# Substitutions at the interface of a minibinder and a DUF4232 protein

The starting design was a helical minibinder of 92 residues, modelled against a DUF4232 domain-containing protein from Pseudonocardiaceae. All structures and binding outcomes described here were computed, and experiments might show otherwise.

Target sequence: MNIRRSAAFLAVTATVAATAVVGTGAAVAAEDDWCGPDDLRVTVDQASPEEFALDFTAADPATDCVLQGYPHAMSFHFISDQLPVDIDNPGEHSPEVRITADSPGRARITQDPNAEPTAQVPTAALFALPTADSIDPQYVAAQWPERAELKSTITVWPLLPA

Starting design: NEEEEIRKLKQLFAVDVKMIAKAAEAKDPNAEEKLEEILSKMKTTPFAKELEKLFKELLKTKDPKKKKEIYNKALSILGVKSFNFDFSDLYQ

Predicted starting complex, target first:
Amino acid sequence: MNIRRSAAFLAVTATVAATAVVGTGAAVAAEDDWCGPDDLRVTVDQASPEEFALDFTAADPATDCVLQGYPHAMSFHFISDQLPVDIDNPGEHSPEVRITADSPGRARITQDPNAEPTAQVPTAALFALPTADSIDPQYVAAQWPERAELKSTITVWPLLPA
Amino acid sequence: NEEEEIRKLKQLFAVDVKMIAKAAEAKDPNAEEKLEEILSKMKTTPFAKELEKLFKELLKTKDPKKKKEIYNKALSILGVKSFNFDFSDLYQ
């Protein structure tokens, strides 16, 4: 009985541990993993009368996912009632933004401080996450800052690394 | 489609959970009126009865650990992780 053959085959079987790594091919596609709602904390802060920051941060230390483009289908609400807001999206190309514990993303919202305000200050912004998959949009709601007046015409800019 | 609209409503009501909790913590003299307005808008949804029970319990509860448990139940009904909201100001 040739034990050296068996040991060499066990070394190939230890290379089968590398094959087991191949068998876990789900780990190979991490770079293409779009963020879901459970990966993220989404917050809104008012930087000035004319600017809000919509921040996308890792919800978990293990978060490692991608966003790209504009928040989709964005709407603003007073409790459950939708507030009419006209949204302009400049046609700018934007990079993929990788979200990890150390790398957040930000979408700017800008407005003319002299424009007509919405009927009430919003309680929430609702939108689909900026991902490549338009077939199954992933919605999140972000709490709107208290007493932060929103204008009825705004610009929402693409997500960038923050 | 109906499934998508329900997902949107669940997200919006998760924001309302925090608003009710803040009103309760602040002992806002208008907190009961704010709560009734929120509850009246929820009554037309399939999950409204469970949430109403939890919100009323939340207003009566003073123990911070019980408050957190009630929040987590409400968010679980909505299928929303607490990661979307900063609840730290409700436990201090």

The binder's first helix lay across strands of the target. Its Glu4, Lys8 and Gln11 gathered around target Tyr139, while Leu12, Val15 and Met19 covered a surface that included target His77, Thr123, Ala124 and Leu126. From the second helix, Glu37, Ile38 and Lys41 met the target's loop residue Ile79, and Lys41 formed a salt bridge with target Asp81. In a loop near the binder's C-terminus, Lys81 and Phe83 rested on target Asp38 and Ala59, respectively.

Each mutant was made from, and compared with, the best design so far, termed the baseline. Residues belong to the binder unless assigned to the target.

## 1. Lys8Ile/Phe13Glu/Lys41Arg/Asp86Phe

With Lys8Ile/Phe13Glu/Lys41Arg/Asp86Phe, binding was predicted to be much poorer. The mutant could not be placed reliably, so only the old contacts offered clues. Lys8 had lain against target Leu126 and Tyr139, and Lys41 against target Ile79, Ser80 and Asp81. Isoleucine lacks lysine's reach, and arginine presents the same charge in a different shape, but neither effect was separable from the other substitutions.

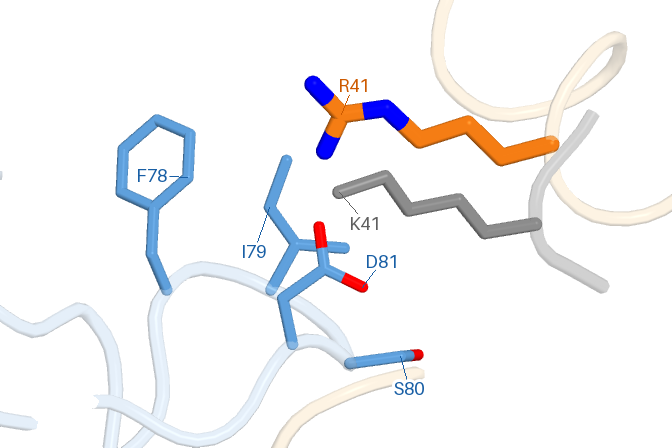
Lys41Arg overlaid on the earlier pose near target Phe78, Ile79, Ser80 and Asp81, with the old side chain gray, the new one orange and target residues blue. Throughout, dashed lines are the polar contacts of just the one model drawn; only those that persist from model to model count as bonds in the text.

## 2. Lys8Tyr/Glu37Tyr/Lys41Ile/Phe85Trp

Relative to the baseline, Lys8Tyr/Glu37Tyr/Lys41Ile/Phe85Trp was computed to be highly detrimental to binding. Again no dependable pose emerged. Isoleucine could not reproduce the salt bridge from Lys41 to target Asp81, and the new tyrosines may have crowded target Tyr139 and Ile79, where flexible side chains had fitted.

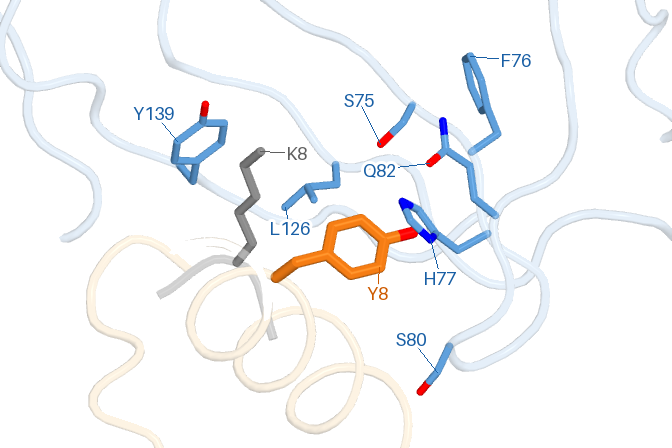
Lys8Tyr superimposed on the earlier pose, with target His77, Leu126 and Tyr139.

## 3. Leu12Trp/Met19His

Once Leu12Trp/Met19His was made, the binder was expected to grip the target far more loosely. Its position became uncertain. Leu12 had sat against target His77 and Leu126, where a bulky indole may not have fitted, although exchanging flexible methionine for a polar ring beside target Thr123 could also have contributed.

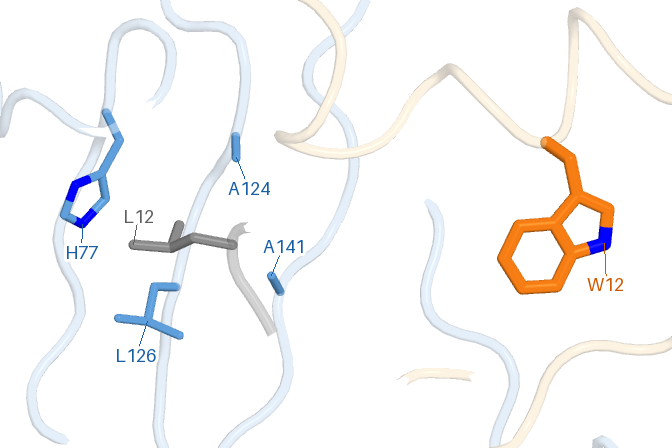
Leu12Trp laid onto the earlier pose beside target His77, Ala124, Leu126 and Ala141.

## 4. Glu4Gly/Asp16Ser/Ile38Thr/Phe85Ile

The predicted outcome of Glu4Gly/Asp16Ser/Ile38Thr/Phe85Ile was a loss of binding. Glycine gave up the hydrogen bond and most of the packing between Glu4 and target Tyr139. In a shifted pose, Ser16 hydrogen-bonded to the backbone of target Ile79, Thr38 left that residue to bond with target Ser80, and Ile85 met target Gln143. However, Leu12 parted from target Leu126 and Val15 from target Gln143. The new polar contacts apparently did not repay the packing lost along the first helix.

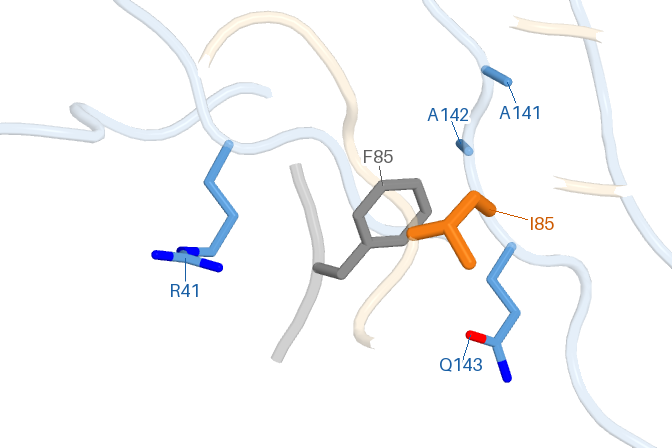
Phe85Ile with target Arg41, Ala141, Ala142 and Gln143.

## 5. Lys10Gln/Leu12Ile

Lys10Gln/Leu12Ile left the design a stronger predicted binder, and it became the baseline. Position 10 made no lasting target contact in either form, while Ile12 kept leucine's partners, target His77 and Leu126. The pose shifted: Lys81 gained a salt bridge to target Asp38, Lys22 lost one to target Glu146, and Lys41 left target Ser80. Different branching at the same size may have seated the helix better, though Leu12Ile was not tested alone.

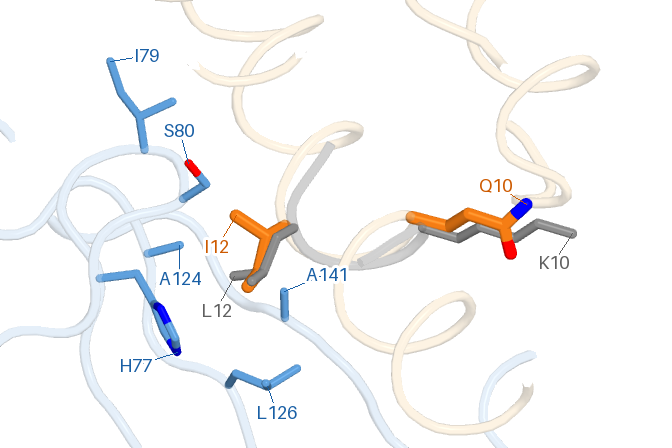
Leu12Ile and Lys10Gln, shown with target His77, Ile79 and Leu126.

## 6. Ser76Ala/Phe83Met

With Ser76Ala/Phe83Met, modelled binding was better, and both substitutions were carried forward. The contacts did not explain the gain. Position 76 had no steady target partner, and whereas Phe83 had rested on target Ala59, methionine only grazed target Arg41, Ala59 and Asp60. Alanine's high helix propensity may have steadied the fourth helix.

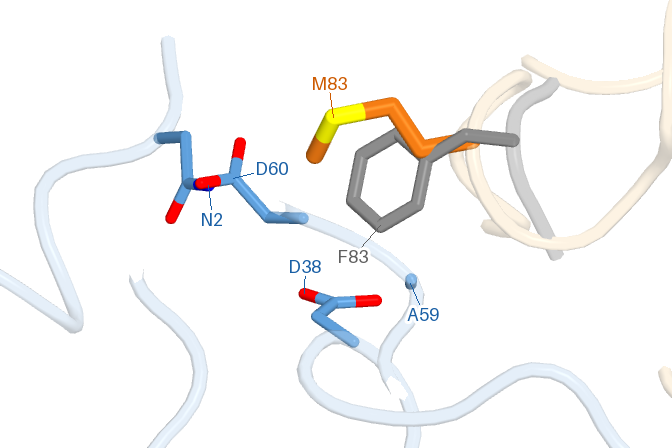
Phe83Met near target Asp38, Ala59 and Asp60.

## 7. Ile6Glu/Met19Ala

Ile6Glu/Met19Ala was predicted to benefit binding and became the baseline. Position 6 did not steadily engage the target before or after. Shortening residue 19 removed its packing against target Thr123, leaving a glancing contact with target Gln143. Meanwhile Val15 reached target Ala142, Met83 settled on target Ala59, and Lys34 formed a salt bridge with target Glu146. A smaller residue 19 plausibly let neighbouring surfaces approach, although Glu6 may have contributed indirectly.

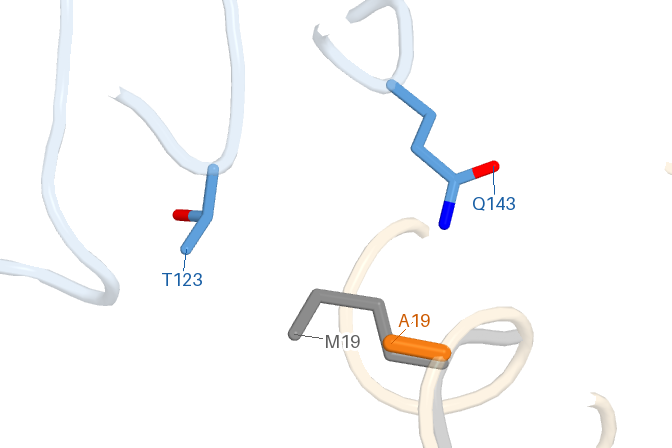
Met19Ala beside target Thr123 and Gln143.

## 8. Lys49Glu/Met83Pro

After Lys49Glu/Met83Pro, the binder was expected to hold the target much more loosely than the baseline did. Met83 had lain against target Ala59 and Asp60; proline lay against target Asp38 and Ala59 and bonded through its backbone to target Arg41. Despite further gains nearby, Gln11 lost its packing with target Tyr139 and Ala141, and the Lys34 salt bridge disappeared. These distant losses may have dominated. Position 49 had no steady target contact, but its charge reversal could have acted indirectly, so the responsible substitution remained unclear.

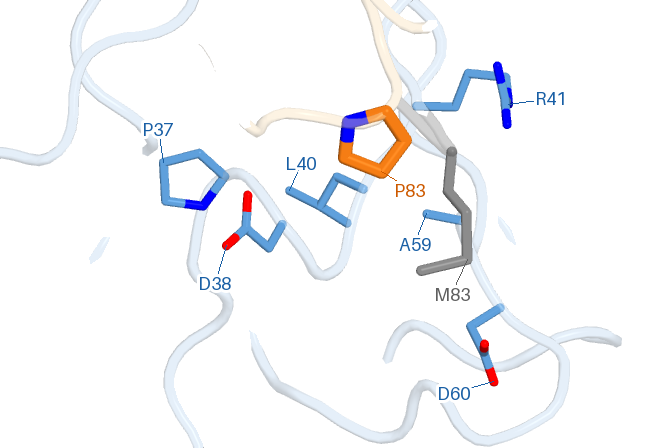
Met83Pro among target Pro37, Asp38, Arg41 and Ala59.

## 9. Ile38Tyr/Asp86Glu

The computed result of Ile38Tyr/Asp86Glu was a large loss of binding. Tyr38 still contacted target Ile79, while Glu86 lost aspartate's faint contact with target Arg41. The binder shifted, costing Gln11 its packing with target Tyr139 and Ala141 and its hydrogen bond to the latter's backbone. The larger ring on the second helix may have levered the first out of position.

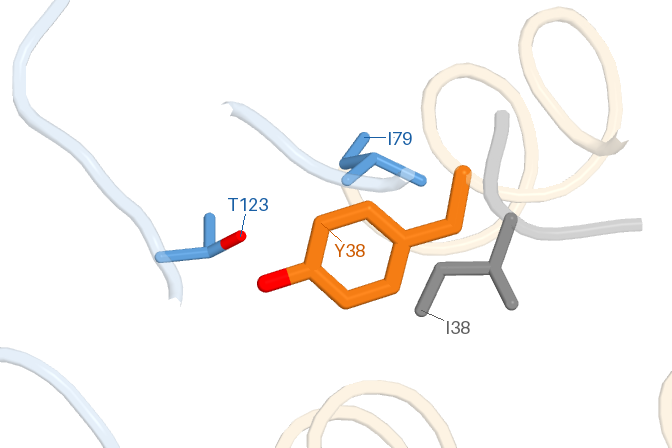
Ile38Tyr with target Ile79 and Thr123.

## 10. Val15Thr/Met83Gln

Val15Thr/Met83Gln made the design a much weaker binder in the predictions. Thr15 retained valine's contacts with target Ala124, Ala141, Ala142 and Gln143, but a hydroxyl on this alanine-rich patch probably carried a desolvation cost. Gln83 traded packing against target Ala59 and Asp60 for a backbone hydrogen bond to target Arg41. Asn84 also left target Asp38, and Asp89 lost its salt bridge to target Arg41, so either site could have explained the decline.

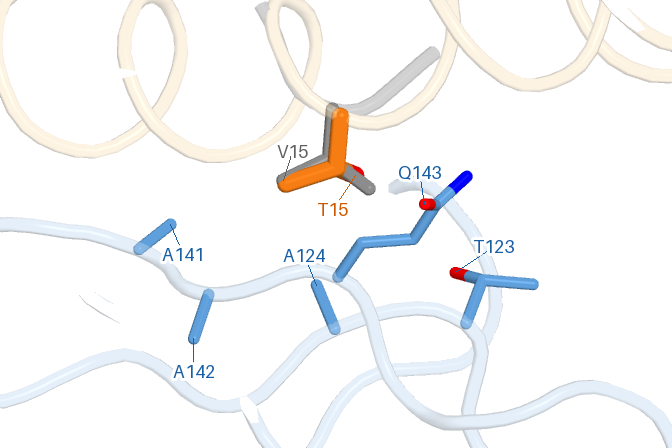
Val15Thr facing target Ala124, Ala141, Ala142 and Gln143.

## 11. Gln11Leu/Leu54Tyr/Lys60Ala/Met83Pro

With Gln11Leu/Leu54Tyr/Lys60Ala/Met83Pro, binding was predicted to improve, and this mutant became the baseline. Leu11 surrendered glutamine's contacts with target Ala141, including the hydrogen bond, but kept target Tyr139 and Val140 and added target Leu126, a hydrophobic group well suited to leucine. Pro83 nestled against target Asp38, Leu40, Arg41 and Ala59, bonding through its backbone to the arginine, while Asn84 gained a hydrogen bond to the backbone of target Val42. Positions 54 and 60 had no persistent target partners, and some packing was lost, including that of Ile12 with target Leu126.

Because Met83Pro had also appeared in mutant 8, its value seemed to depend on context. Leu11 may have secured the first helix while the loop rearranged, or Lys49Glu may have caused the earlier loss.

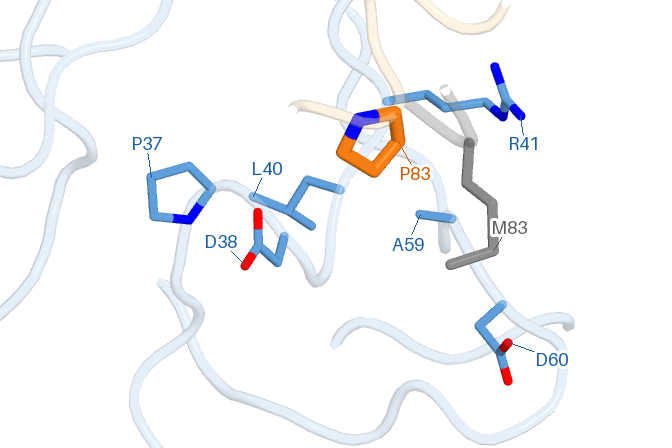
Met83Pro with target Asp38, Leu40, Arg41 and Ala59.

## 12. Glu37Lys/Asn84Asp

Glu37Lys/Asn84Asp was modelled as strongly detrimental to binding. Asn84 had hydrogen-bonded to the backbones of target Val42 and Ala141. Aspartate, which lacks the amide donor, lost these bonds and brought a negative charge near target Asp38. Lys37 only brushed target Ile79, where glutamate had lain against both target Phe78 and Ile79. Lys41 and Pro83 also lost packing, suggesting that both regions suffered.

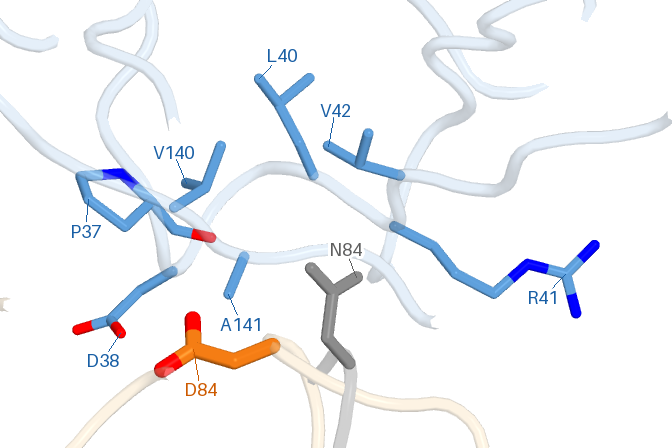
Asn84Asp near target Asp38, Arg41, Val42 and Ala141.

## 13. Glu25Tyr/Lys65Glu

Once Glu25Tyr/Lys65Glu was introduced, the predicted grip was looser than the baseline's. Neither helical position contacted the target consistently before or after, and Ile12 even regained target Leu126. The contacts therefore left this loss unexplained.

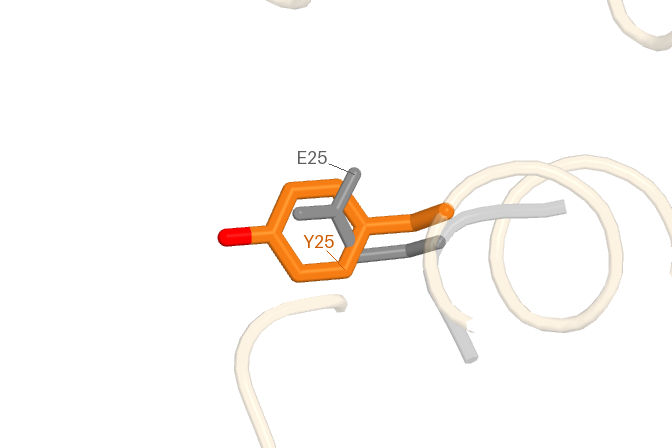
Glu25Tyr, with no target residue near enough to be drawn.

## 14. Glu4Asn/Lys8Glu/Ala19Val/Lys41Glu

The expected outcome of Glu4Asn/Lys8Glu/Ala19Val/Lys41Glu was a severe loss of binding. Positions 4 and 8 both released target Tyr139, although Glu8 still reached target Leu126 and Val19 now pressed against target Gln143. Glu41 stayed on target Phe78 and Ile79 and made a backbone hydrogen bond to target Ser80, but faced target Asp81 with a like charge in place of the salt bridge. This repulsion and the uncovered tyrosine were the likeliest causes.

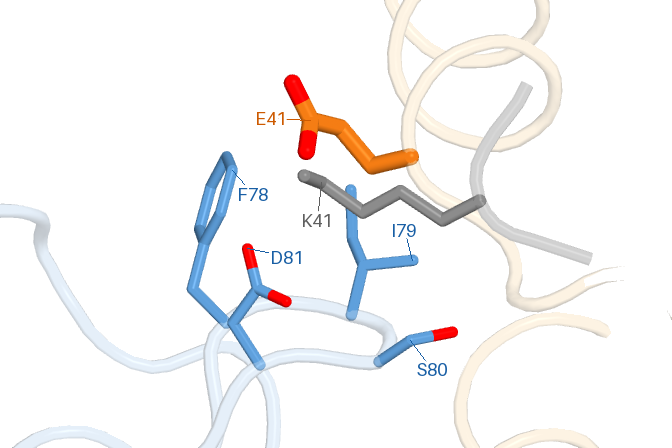
Lys41Glu beside target Phe78, Ile79, Ser80 and Asp81.

## 15. Phe13Ala/Glu37Gln

Phe13Ala/Glu37Gln left a far weaker predicted binder. In the baseline, Phe13 had covered target Ile79 and Ser80, which alanine no longer reached. Gln37 kept target Ile79 but lost target Phe78, and Pro83 drew away from target Leu40. Thinner packing around the target's Ile79 loop probably mattered, though the two substitutions were not separated.

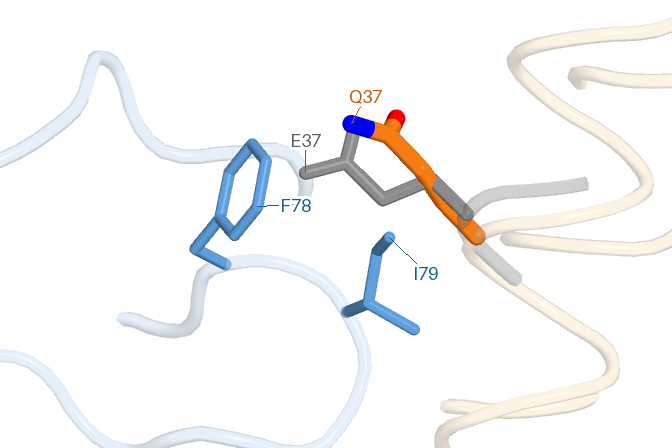
Glu37Gln with target Phe78 and Ile79.

## The resulting design and the target's preferences

Mutant 11 was the best design overall, with far better predicted binding than the start. It carried Ile6Glu/Lys10Gln/Gln11Leu/Leu12Ile/Met19Ala/Leu54Tyr/Lys60Ala/Ser76Ala/Phe83Pro.

Final design: NEEEEERKLQLIFAVDVKAIAKAAEAKDPNAEEKLEEILSKMKTTPFAKELEKYFKELLATKDPKKKKEIYNKALAILGVKSPNFDFSDLYQ

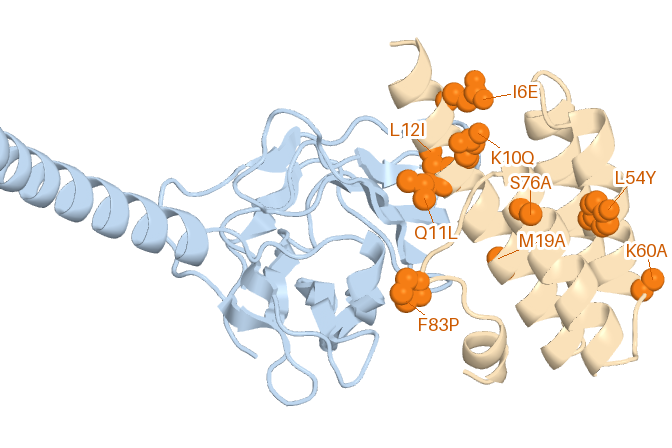
The whole final complex, with the target pale blue, the binder pale orange and side chains that differ from the start as orange spheres.

Its confidently modelled interface had three main regions. Since every mutant combined substitutions, the preferences at individual positions remained inferences.

On the target's strands, the predictions favoured moderately sized aliphatic residues: Leu11 against target Leu126, Tyr139 and Val140, Ile12 against target His77, and Val15 against target Ala124 and Ala141. They also favoured a small residue at position 19 and the long side chains of Glu4 and Lys8 around target Tyr139. Tryptophan at 12 and threonine at 15 each accompanied large predicted losses.

Around the target's Ile79 loop, they favoured aromatic Phe13, aliphatic Ile38, Glu37, and Lys41 paired with target Asp81. Every mutant that altered one of these fared worse, including those with a polar or bulkier residue 38.

Near target Arg41, they favoured Pro83, in the company of Leu11, followed by the neutral amide of Asn84 bonding to the target backbone. Asp86 and Asp89 formed salt bridges with that arginine, as Lys34 did elsewhere with target Glu146. The predictions argued against introducing acidic residues beside target Asp38 or Asp81, and against gaining hydrogen bonds at the expense of established packing.